Q: The target is the DUF3850 domain-containing protein from Providencia.

Target sequence: MAKHLLKIKPEYFEKILRKEKRAEFRHNDRNFLCTDILILQEIKLTCGSRQGGEYTGREITCVITDVTKVNDVYAELAHLPEFVMLSFLVVERRL

Starting minibinder: GLKEAAEALVDQFSDAEIEGFVEDLEAQGVDPAEEYEKALKKDPKAFLKAFRKLMLKFAKKKPKEFLEFAGIQ

In silico complex, binder last:
Amino acid sequence: MAKHLLKIKPEYFEKILRKEKRAEFRHNDRNFLCTDILILQEIKLTCGSRQGGEYTGREITCVITDVTKVNDVYAELAHLPEFVMLSFLVVERRL
Amino acid sequence: GLKEAAEALVDQFSDAEIEGFVEDLEAQGVDPAEEYEKALKKDPKAFLKAFRKLMLKFAKKKPKEFLEFAGIQ
Repeated sequence: MAKHLLKIKPEYFEKILRKEKRAEFRHNDRNFLCTDILILQEIKLTCGSRQGGEYTGREITCVITDVTKVNDVYAELAHLPEFVMLSFLVVERRL
Repeated sequence: GLKEAAEALVDQFSDAEIEGFVEDLEAQGVDPAEEYEKALKKDPKAFLKAFRKLMLKFAKKKPKEFLEFAGIQ
């Protein structure tokens, strides 16, 4: 069981709190497995910054319930990391 | 049904909206692969076409999860 820290924008953070959003479409850049823990850290992105932002201090802790690999990639993209859909359940909130 | 709704949603995304989604993934601090950014810059239209088909395949395979990702009830 591993823990993964992921940044999330406030609008998506709110959708997860409201139980409207229950999955994340992410770059499969690490070994995500069922039962792993996602810690979604809310950030406010600064204008024009793709890697910067300010943590709000709010977090949502989730358990991964399903990992769906989207493996059917065109040949011209076969060398790129794949995308994965992470289905999860919220287990704790720090608001 | 849900499958038709998810497929219709993918068709409604403009190329600009898909670019925005990719940029949001990078801005959210997912470790973007250097190869990913190179592919987008080298041939953006080909990349967006492939990414749209990727989204469509997922929407067909997992329509409920796709709609839950998009935040549509």

A: All structures and binding effects here are computed predictions; none of these binders has been made or tested.

Q: With the starting design as the template, what does G29P+F47D+L54R do?

A: It is predicted to bind more weakly, so the template stays. Originally, binder Phe47 rests against target Leu77 and Leu80, binder Leu54 against target Phe25, Val70 and Phe83, and binder Gly29 grazes target Lys7. The variant has no reliable pose, but charges plausibly suit that hydrophobic surface poorly.

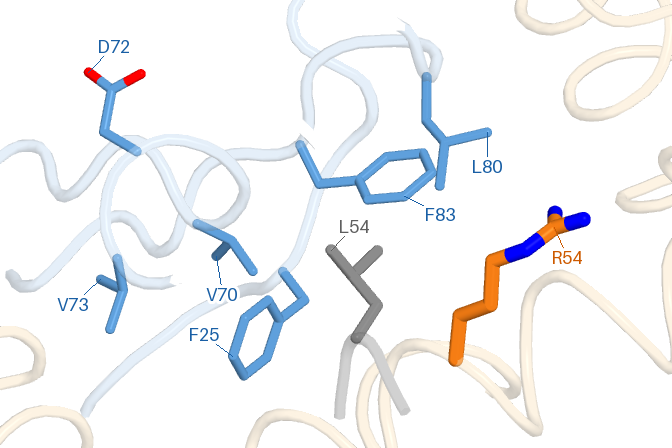
L54R near target Phe25, Val70 and Phe83, with the old side chain gray, the new one orange and target residues blue. In every panel, a dashed line is a polar contact in that particular model; only those that persist from model to model count as bonds in the text.

Q: How about V30D+Y36F+A50Y?

A: This design is predicted to bind far more tightly and becomes the template. Binder position 30 trades contact with target His27 for a salt bridge to target Arg30. Binder Phe36 keeps target Phe83 and exchanges Leu80 for Pro81, while binder Tyr50 reaches target Leu80 as well as Leu77. Charge pairing and broader hydrophobic coverage may both contribute.

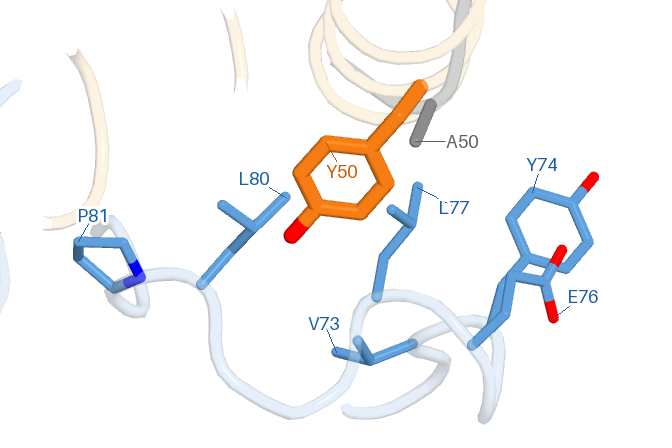
A50Y beside target Leu77 and Leu80.

Q: What happens with E26A+K64E?

A: Tighter binding is predicted, and both swaps carry forward. Binder Glu64 pairs with target Arg22, where lysine had no steady partner, and position 26 loses its faint contact with target Arg50. Complementary charge may help, but the pose also shifts: binder Asp43 gains a hydrogen bond to target His79, and binder Asp24 leaves target Lys9.

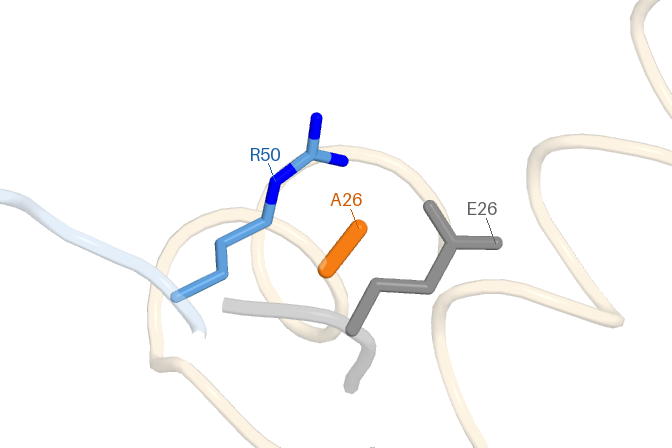
E26A near target Arg50, with the old binder overlaid on the new pose.

Q: And Q12N+P32S?

A: The pair is predicted to bind more tightly, giving a new template. Binder Ser32 keeps proline's contact with target Arg26 and adds a hydrogen bond to the backbone of target His27. Binder position 12 has no steady contact either way, so serine is the likelier contributor, though it is not isolated.

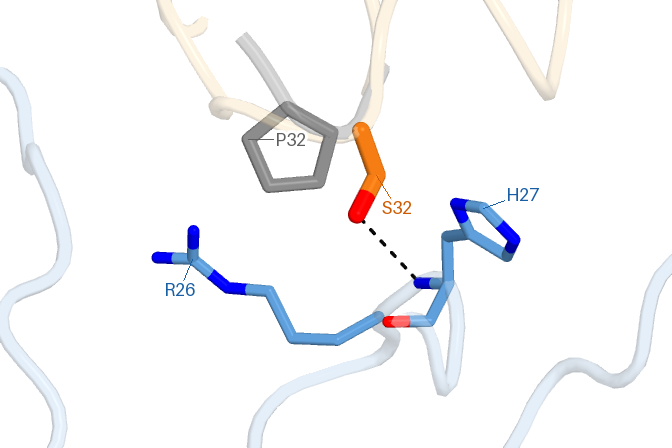
P32S beside target Arg26 and His27.

Q: What comes of A39T+L54I?

A: Predicted binding is weaker, and the template stands. Binder Leu54 nestles among target Phe25, Thr68 to Val70, and Phe83 to Met85; isoleucine retains only Val70 and Phe83. Branching nearer the backbone may fit less well. However, binder position 39 also moves from target Phe83 to Pro81, and the pose shifts.

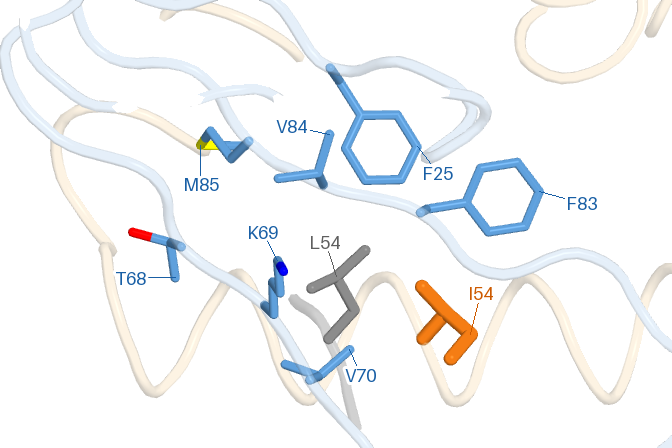
L54I among target Phe25, Val70, Phe83 and Met85.

Q: How does Q28L+Y50F+E64L fare?

A: It is predicted to bind more weakly and is dropped. Without the hydroxyl, binder Phe50 loses the hydrogen bond to the backbone of target Phe83, and binder Leu64 cannot form the salt bridge with target Arg22. Binder Leu28 adds contact with target Lys9, apparently too little to compensate.

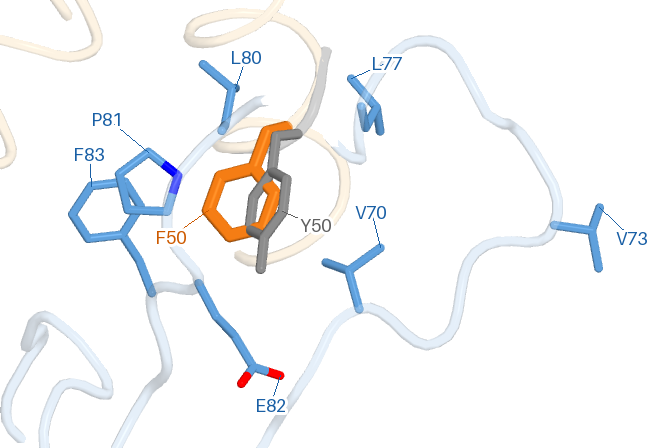
Y50F near target Val70, Leu77 and Phe83.

Q: What does A27E+K62H give?

A: Predicted binding is essentially unchanged, so the template stays. Binder Glu27 adds a salt bridge to target Lys9, while binder His62 replaces lysine's salt bridge to target Asp66 with a hydrogen bond. These changes could cancel, or each could matter little.

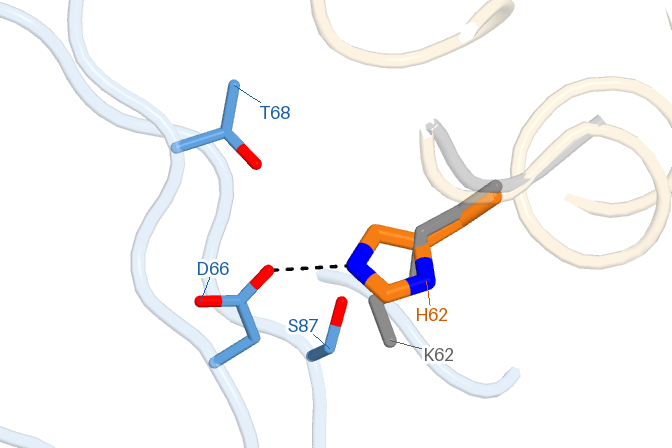
K62H beside target Asp66, Thr68 and Ser87.

Q: And E17D+V22I+K62H?

A: This combination is predicted to bind more tightly and becomes the template. Binder His62 again hydrogen-bonds to target Asp66, while binder positions 17 and 22 have no steady contacts before or after. Elsewhere, binder Asp31 gains target Leu6 and binder Glu68 bonds to the backbone of target Arg22, but other contacts vanish. The contacts do not clearly explain the gain.

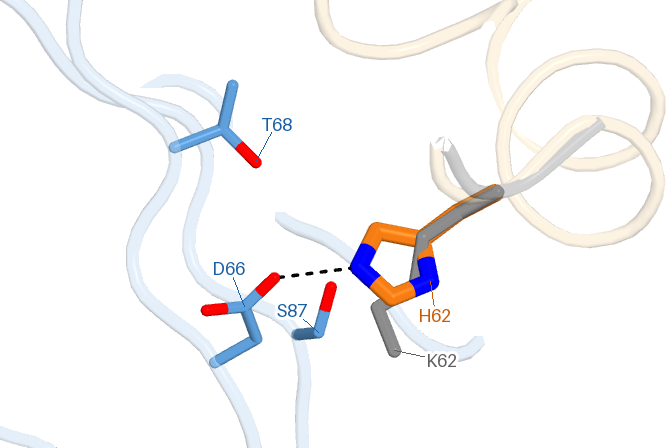
K62H with target Asp66, Thr68 and Ser87.

Q: What about D31F+F47T?

A: The prediction is weaker binding, so neither swap stays. Binder Asp31 hydrogen-bonds to the backbone of target Lys7 and pairs with target Arg26; a phenylalanine side chain can do neither. Binder Thr47 also loses the former ring's contacts with target Phe25 and Phe83. Either loss could be responsible.

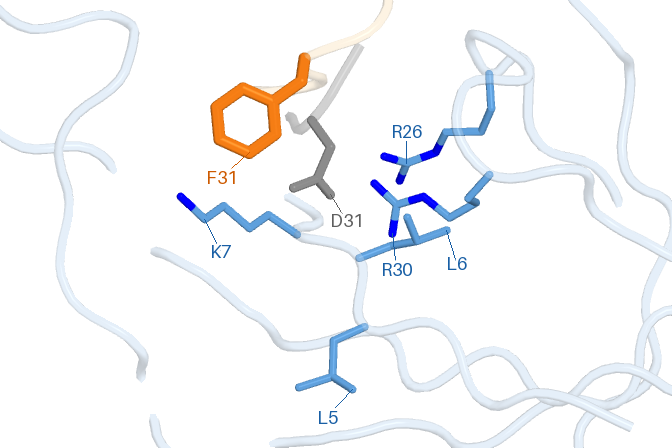
D31F near target Leu6, Lys7 and Arg26.

Q: Where does Q28A+L54V+E68D lead?

A: To weaker predicted binding, leaving the template in place. Every side chain gets shorter. Binder Ala28 meets target Ile8 instead of Lys9 and Tyr12, and binder Val54 reaches only target Phe25 and Val70. Binder Asp68 keeps the salt bridge to target Arg22 but loses the hydrogen bond to its backbone. Reach seems to matter, though this step cannot say where most.

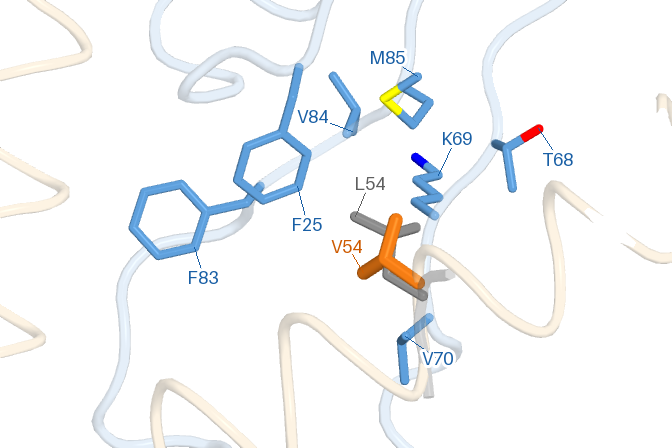
L54V among target Phe25, Val70 and Met85.

Q: What is the effect of A27V+A39P?

A: The variant is predicted to bind more weakly and is set aside. Binder position 27 remains marginal, and Pro39 makes firmer contact with target Phe83 than alanine does. Yet binder Asp31 loses target Leu6 and its backbone bond to target Lys7. Proline may disturb the binder helix it sits in, since it lacks the amide hydrogen that helices use.

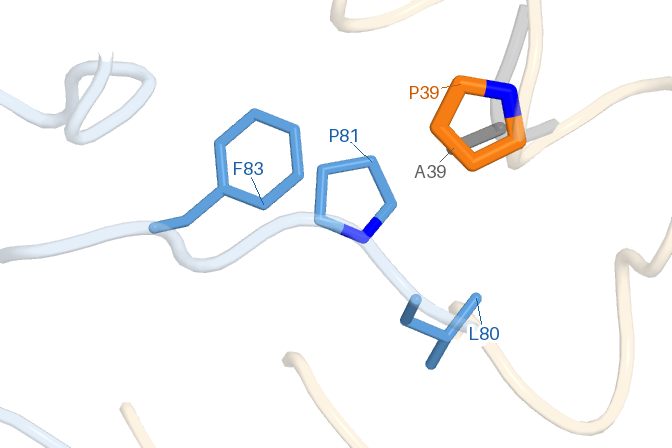
A39P near target Leu80, Pro81 and Phe83.

Q: How about Q28A+F47Y+E68D?

A: Binding is expected to weaken, so the template holds. Binder Tyr47 gains a hydrogen bond to the backbone of target Pro81 but leaves target Phe25. Binder Ala28 gives up target Lys9 and Tyr12, and binder Asp68 again misses the backbone of target Arg22. The losses apparently outweigh the new bond.

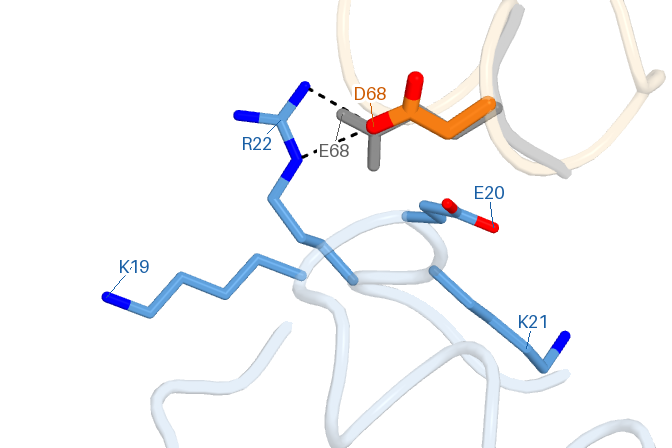
E68D beside target Glu20 and Arg22.

Q: And F36Y+A46K?

A: This pair is predicted to bind more weakly and is not kept. Binder Tyr36 touches target Phe25 and Phe83 just as phenylalanine does, and binder Lys46 settles against target Leu77, which alanine only brushes. Elsewhere, binder Lys49 loses target Leu77 and binder Glu35 loses target Pro81. The swapped residues' own contacts offer no clear explanation.

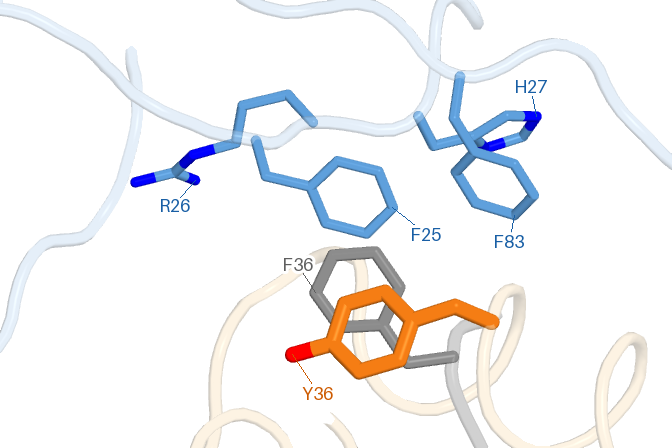
F36Y near target Phe25 and Phe83.

Q: What does S32G+Y50A do?

A: It weakens predicted binding, and the template remains. Binder Gly32 bonds to target His27 and Asp29 through its backbone but loses target Arg26. Binder Ala50 touches target Leu77 and Phe83, giving up Val70, Leu80 and the Phe83 backbone bond. That is consistent with tyrosine's bulk and hydroxyl being useful, without isolating either.

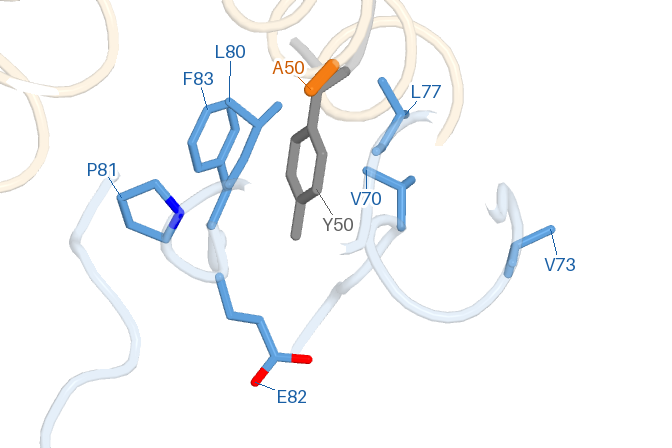
Y50A among target Val70, Leu77, Leu80 and Phe83.

Q: What happens with D30V+L54R?

A: The design is predicted to bind far more weakly and is discarded. Binder Val30 removes a like-charge approach to target Glu24 but loses target Arg26. Binder Arg54 forms a salt bridge with target Asp72 and a hydrogen bond to the backbone of target Val70, yet abandons most of leucine's pocket, including target Phe25 and Met85. The polar gains probably cannot replace that packing.

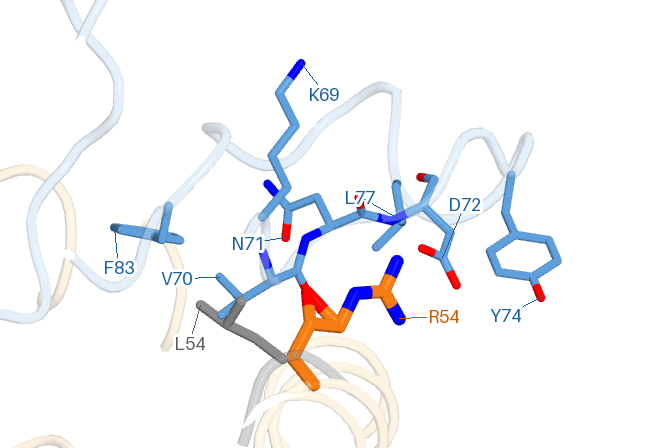
L54R near target Val70, Asp72 and Phe83.

Q: And F58L+E68D?

A: Much weaker binding is predicted, so the template is unchanged. Binder Phe58 spans target Ala23, Thr68 and Met85, whereas leucine keeps only Met85. Binder Asp68 again loses the backbone bond to target Arg22. Other steps containing E68D lose less, which suggests the ring matters, although their accompanying swaps differ.

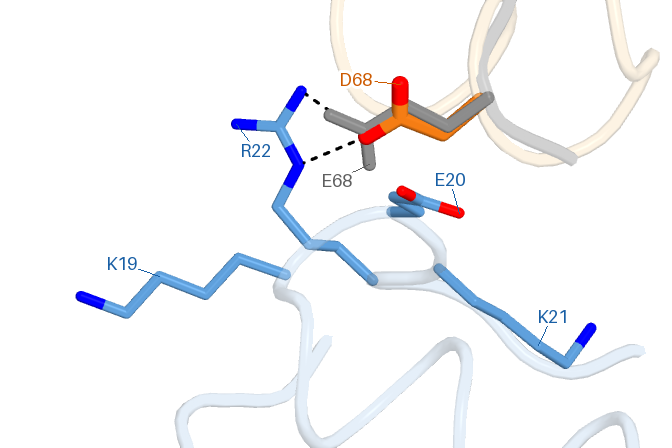
E68D with target Glu20, Lys21 and Arg22.

Q: Which design comes out best overall?

A: The one carrying V30D+Y36F+A50Y, E26A+K64E, Q12N+P32S and E17D+V22I+K62H. It is predicted to bind far more tightly than the start, with a confidently modelled interface.

Its sequence: GLKEAAEALVDNFSDADIEGFIEDLAAQGDDSAEEFEKALKKDPKAFLKYFRKLMLKFAKKHPEEFLEFAGIQ

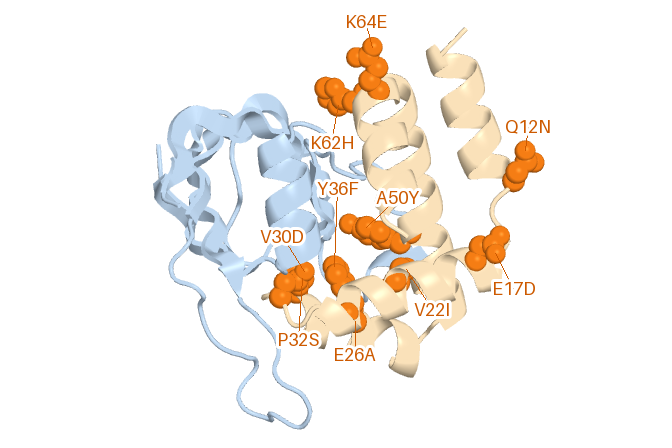
The final complex, with the target pale blue, the binder pale orange and side chains that differ from the start as orange spheres.

Q: What does this target want from a binder?

A: The predictions favor a closely fitted hydrophobic center over target Phe25, Val70, Phe83 and Met85. On the binder, that means phenylalanines at 36, 47 and 58, leucine at 54, and a tyrosine at 50 that also hydrogen-bonds to the target backbone.

Around that center, they favor polar groups with suitable reach: binder Asp30, Asp31 and Ser32 near target Arg26, binder Gln28 against target Lys9 and Tyr12, a hydrogen-bond donor at binder position 62 for target Asp66, and glutamates, including binder Glu68, near target Arg22.

They disfavor charged or beta-branched residues at binder position 54, shrinking the central aromatics, proline at 39, and trading the polar rim for hydrophobic side chains. Because the swaps come in groups, each single-position preference remains an inference.